Designing a minibinder for lobster cuticle protein AMP1A

How does a helical protein grip a sheet of strands whose aromatic side chains lie among polar and charged ones? It must cover greasy surface while leaving polar groups either a partner or access to water. The target here is the chitin-binding type R&R domain of cuticle protein AMP1A from Homarus americanus.

Target sequence: DGNFRYEFETSNGIYTQKTGTPGSEGQSNYQGSFRFTLEDGTIAEVTYIADENGFQPSSDLLPVGP

Starting minibinder, 94 residues: GKSFFEVLREIDPELADSLENVLKSAPEKDRREFLKNLEEMKKNYGFSFDDLLNLSDNRREAFKIFVFDIIETEPPEKIEFEQIIFLIYFFLNQ

Predicted starting complex, target first:
């Protein structure tokens, strides 16, 4: 049916997950996230989608511009 | 400085070989855009890919795992190489 989901996590907390869905034009669309732990204990996490408009990440840790 | 591929080879020769093979099999337009974005990244942000060699062990392992995941879970014609451009930017700005 074109739908899928997977995730992966290491013992030291490196994590990724992805969900795929069928696109309206027969292509696959994706959404997911990845995260890891910084040296100071902070969790860095990025979420994203990829669709007919391309790869679109989002994170509170992303710098603004340029 | 060193090219991204030279740096990646120092980090993990097998990963570098895998990425080069995937790019070779990818549509020409996607490969060309990826290479162009690497060059623009160097010019526009004033960093050196050598800085990836200075990542802490945990950040370097995360970078390697995420790049490998991108290129190994999709056929070359479906890979969004912009994800790798983003990862480089993300890890060098953290």
């Amino acid at each position: 049916d074109g739908n899928f989901r997977y995730e992966f996590e290491t013992s030291n907390g490196i994590y990724t997950q992805k969900t795929g869905t069928p696109g309206s034009e027969g292509q696959s669309n994706y959404q997911g996230s990845f995260r890891f732990t910084l040296e100071d204990g902070t969790i860095a996490e990025v979420t994203y989608i990829a669709d007919e408009n391309g790869f679109q990440p989002s994170s509170d840790l992303l710098p603004v511009g340029p | 400085g060193k090219s991204f591929f030279e740096v990646l080879r120092e980090i993990d020769p097998e990963l570098a070989d895998s990425l080069e093979n995937v790019l070779k099999s990818a549509p020409e337009k996607d490969r060309r855009e990826f290479l162009k974005n690497l060059e623009e990244m160097k010019k526009n942000y004033g960093f050196s890919f050598d800085d990836l060699l200075n990542l802490s062990d945990n950040r370097r392992e995360a970078f390697k795992i995420f790049v490998f995941d991108i290129i190994e879970t999709e056929p070359p014609e479906k890979i969004e190489f912009e994800q790798i451009i983003f990862l480089i930017y993300f890890f060098l700005n953290q």

Every structure and every verdict on binding here comes from computation, not measurement.

The binder initially engages the target mainly through helices 5 and 6, laying its Phe66, Phe86 and Phe90 across a patch that includes target Phe34, Phe36 and Phe55. Each variant is built on, and compared with, the best design so far, called the template.

1. Q: Binder Glu82, in helix 6, rests against target Phe55. What does reversing its charge with E82K do? A: Predicted binding is about the same, and the template stays. Lys82 only grazes Phe55, which suggests that neither the charge nor this contact matters much here.

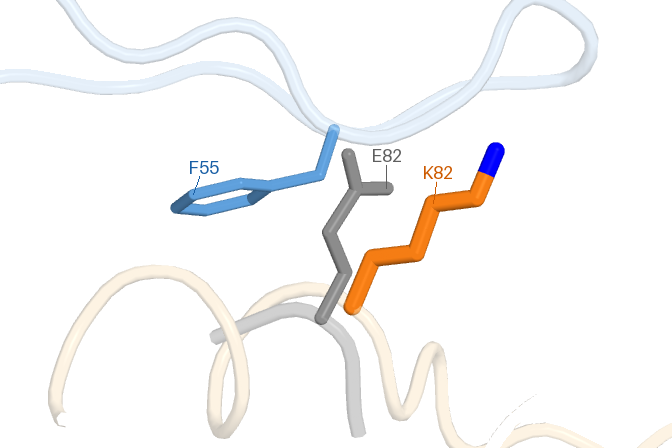
E82K beside target Phe55, with the old side chain gray, the new one orange and target residues blue. In every panel, a dashed line is a polar contact in that particular model; only those that persist from model to model count as bonds in the text.

2. Q: Binder Lys78, in helix 6, brushes target Ser28 and Tyr30. What comes of making it hydrophobic with K78L? A: The variant is expected to bind about as well as the template, which is retained. Leu78 finds no lasting partner, so its greasy side chain probably has little target surface to bury.

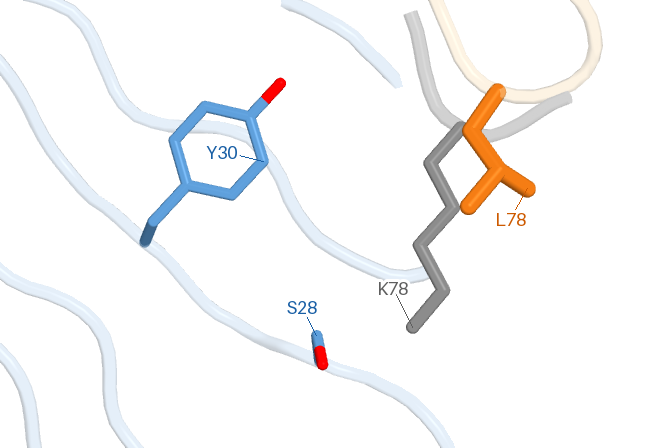
K78L with target Ser28 and Tyr30.

3. Q: Neither binder Ile70, in helix 5, nor Ile79, in helix 6, touches the target consistently. What follows from I70T and I79A together? A: This variant is expected to be a stronger binder and becomes the template. Thr70 remains out of steady contact, but Ala79 nestles against target Ala50, Gly54 and Phe55. Binder Glu61 and Asp69 also gain hydrogen bonds to target Asn12 and Thr16, respectively. A small methyl group may let helix 6 settle closer, although the two mutations are not tested separately.

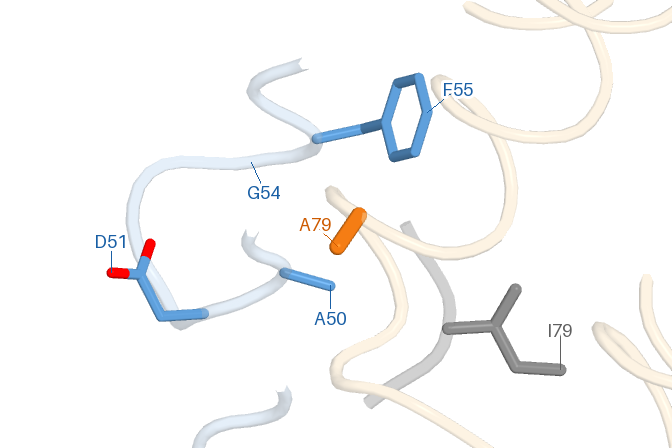
I79A with target Ala50, Asp51, Gly54 and Phe55, the old binder overlaid on the new pose.

4. Q: Binder Glu82 now hydrogen-bonds to the backbone of target Phe55, while Glu72 in helix 5 and Glu80 in helix 6 lack steady target partners. What if E72Q, E80L and E82Q remove all three charges? A: A slightly stronger binder is expected, and all three mutations enter the template. Gln82 keeps the hydrogen bond, Gln72 skims target Tyr6, and Leu80 stays unengaged. Less repulsion from the acidic target might contribute, but the contacts explain little.

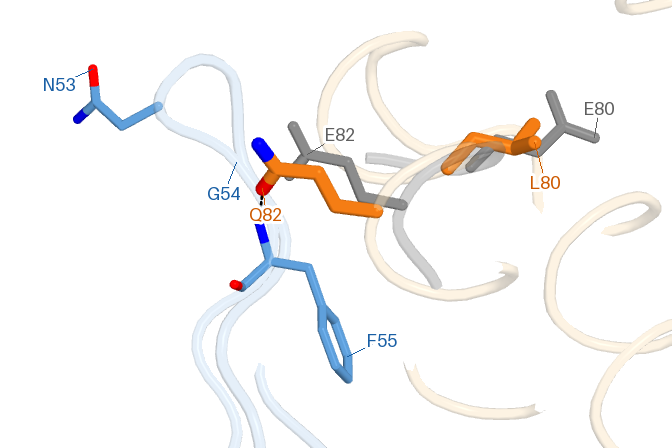
E82Q and E80L with target Asn53, Gly54 and Phe55.

5. Q: Binder Thr73, ending helix 5, touches target Tyr6 and hydrogen-bonds to Lys18 and, through its own backbone, Tyr30. The binder's loop residue Pro76 lies against target Gln27, Asp51 and Glu52, and its Gln82 bonds to the Phe55 backbone. How do T73S, P76D and Q82K fare? A: The result is expected to be a far weaker binder and is set aside. Ser73 keeps both hydrogen bonds but packs less, Asp76 loses the proline's contacts, and Lys82 loses the backbone bond. Placing aspartate near two target carboxylates is plausibly costly, though any of the three could contribute.

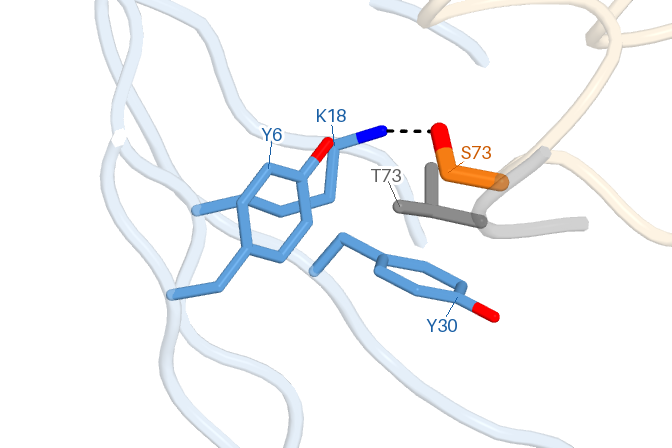
T73S with target Tyr6, Lys18 and Tyr30.

6. Q: Binder Asp69, in helix 5, touches target Tyr6, hydrogen-bonds to Thr16 and forms a salt bridge with Lys18. Binder Pro76 meets target Gln27, Asp51 and Glu52. What happens with D69W and P76Y? A: Predicted binding is much weaker, so the template stands. Trp69 spreads onto target Glu7 and Phe8 but gives up the salt bridge. Tyr76 bonds to the backbone of target Gly26 and Gln27, leaving Asp51 and Glu52. The added aromatic surface apparently cannot replace the charge pair, the proline's rigidity, or both.

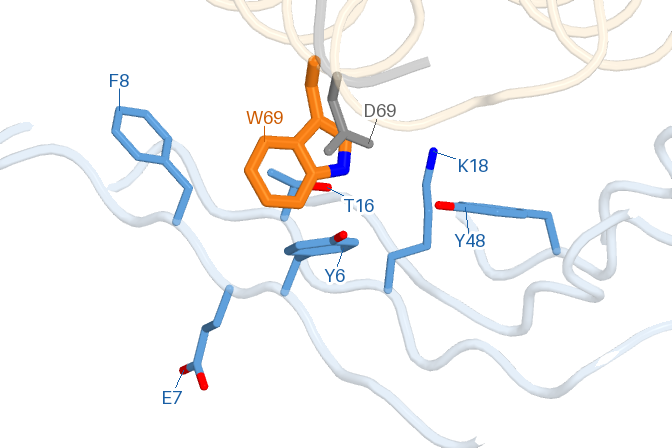
D69W with target Tyr6, Glu7, Phe8, Thr16, Lys18 and Tyr48.

7. Q: Binder Ala79 sits against target Ala50, Gly54 and Phe55, Leu80 has no steady target partner, and Gln82 bonds to the Phe55 backbone. What do A79I, L80P and Q82S bring? A: The variant is expected to be a weaker binder and is dropped. Ile79 again fails to engage, while Pro80 and Ser82 only brush Phe55. This fits a preference for a small residue at 79, but proline may also disturb the helix, and the hydrogen bond from 82 is gone.

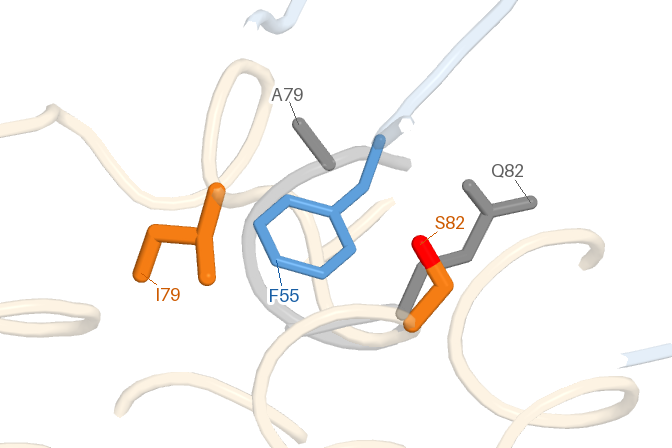
A79I and Q82S with target Phe55, the old binder overlaid on the new pose.

8. Q: Binder Phe66, in helix 5, covers target Ile14, Thr16, Phe34 and Phe36, while binder Gln82 holds the Phe55 backbone. What is the effect of F66N with Q82W? A: A far weaker binder is expected, and neither mutation is kept. Asn66 reaches only Phe34, and Trp82 hardly meets Phe55. A small polar amide probably covers this hydrophobic patch poorly, though the lost bond at 82 may share the blame.

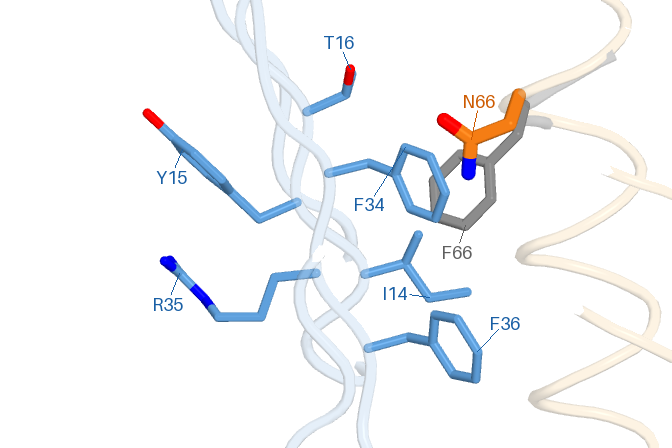
F66N with target Ile14, Tyr15, Thr16, Phe34, Arg35 and Phe36.

9. Q: Binder Thr73 contacts target Tyr6, Lys18 and Tyr30. In the following binder loop, Glu74 grazes target Ser28 and Tyr30, and Pro76 meets target Gln27, Asp51 and Glu52. What about T73S, E74I and P76D? A: This combination is expected to be a weaker binder, leaving the template unchanged. Ser73 bonds to Tyr6 and Lys18 but releases Tyr30, Ile74 leans on Tyr30, and Asp76 scarcely reaches Asp51. Both variants carrying T73S and P76D lose ground, which casts suspicion on that pair without separating its members.

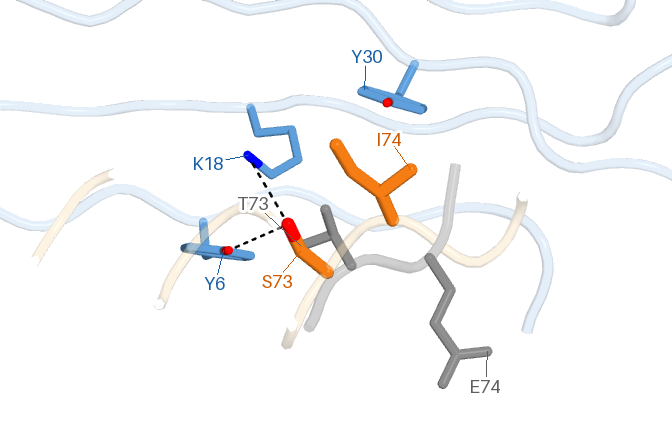
T73S and E74I with target Tyr6, Lys18 and Tyr30.

10. Q: Binder Gln83, in helix 6, lies against target Phe55. How does the hydrophobic mutation Q83I compare? A: It is expected to give a much weaker binder and is not adopted. No reliable bound arrangement emerges, so contacts cannot explain the loss.

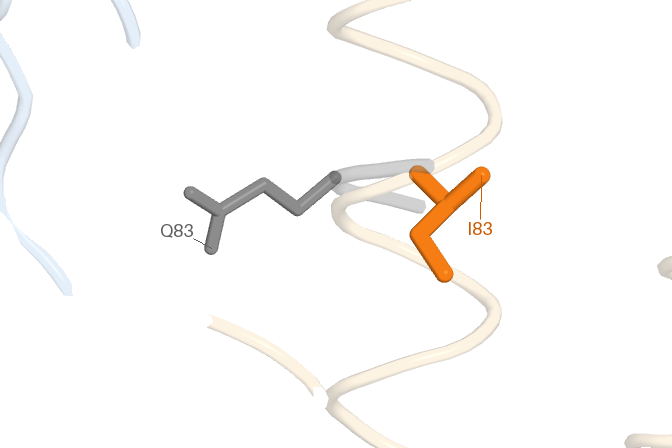
Q83I, with the old binder overlaid on the new pose and no target residue near enough to draw.

11. Q: Binder Asn58, in helix 5, hydrogen-bonds to target Asn12 and the Thr37 backbone, and binder Gln83 touches target Phe55. What results from N58H with Q83L? A: Binding is predicted to be far weaker, and the template remains. The binder's placement is too uncertain to assign contacts. Given Q83I, losing glutamine seems the likelier cause, though histidine is not tested alone.

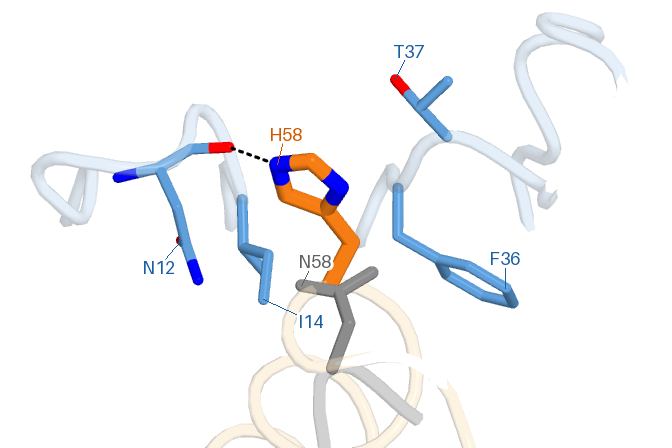
N58H with target Asn12, Ile14, Phe36 and Thr37.

12. Q: Binder Ser56, in a loop, hydrogen-bonds to target Glu39, Gln72 skims target Tyr6, and Tyr89 in helix 6 touches target Pro63. Where do S56R, Q72Y and Y89W lead? A: A comparable binder is expected, so nothing is carried forward. Arg56 forms a salt bridge with Glu39, Tyr72 has no steady partner, and Trp89 shifts to target Leu62. Losses elsewhere, including binder Asn58's bond to target Thr37, may offset the gains.

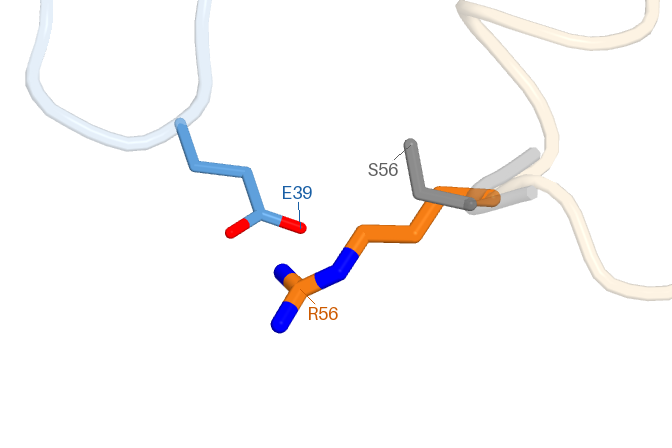
S56R with target Glu39.

13. Q: Binder Arg59, in helix 5, forms a salt bridge with target Glu39, and binder Tyr89 rests on target Pro63. What do R59Q and Y89V change? A: Predicted strength hardly moves, and the template is kept. Gln59 loses the bridge and just brushes target Phe36 and Leu38, while Val89 still reaches Pro63. Neither that charge pair nor a large ring at 89 appears essential.

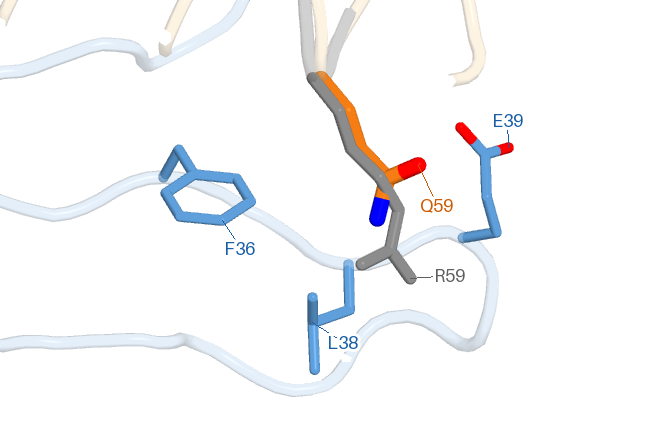
R59Q with target Phe36, Leu38 and Glu39.

14. Q: Binder Asn58 bonds to target Asn12 and the Thr37 backbone. What does N58Y do alone? A: The variant is expected to be a slightly stronger binder and becomes the template. Tyr58 hydrogen-bonds to the backbones of Asn12 and Thr37 and presses against both residues, as well as target Ile14 and Phe36. Binder Ser56 loses its bond to target Glu39. Tyrosine probably helps by extending hydrophobic coverage while still offering a polar group.

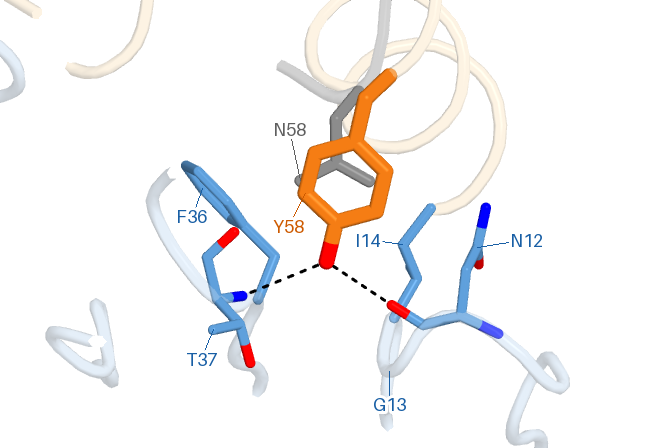
N58Y with target Asn12, Gly13, Ile14, Phe36 and Thr37.

The best design overall is variant 14, carrying N58Y, I70T, E72Q, I79A, E80L and E82Q. It is expected to be a far stronger binder than the starting design, although its interface is modelled with only moderate confidence.

Final sequence: GKSFFEVLREIDPELADSLENVLKSAPEKDRREFLKNLEEMKKNYGFSFDDLLNLSDYRREAFKIFVFDTIQTEPPEKALFQQIIFLIYFFLNQ

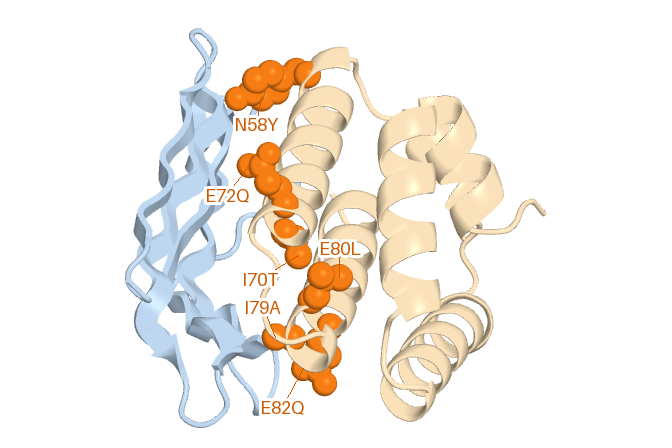
The final complex, with the target pale blue, the binder pale orange and side chains that differ from the start as orange spheres.

What, then, does this target want? The predictions favor a hydrophobic center, with binder Phe66, Phe86, Leu87, Phe90 and Phe91 covering the patch around target Phe34, Phe36 and Phe55. Single mutations support tyrosine at binder position 58, modestly, and keeping glutamine at 83. Combined mutations suggest, less directly, a small residue at 79, aspartate at 69 facing target Lys18, threonine at 73, proline at 76, and a side chain at 82 that can hydrogen-bond to the target backbone.

The predictions disfavor isoleucine and probably leucine at 83, along with combinations that put a small polar residue at 66, tryptophan at 69, or aspartate or tyrosine at 76. Salt bridges to target Glu39 appear to matter little, and additional contacts alone do not ensure stronger predicted binding.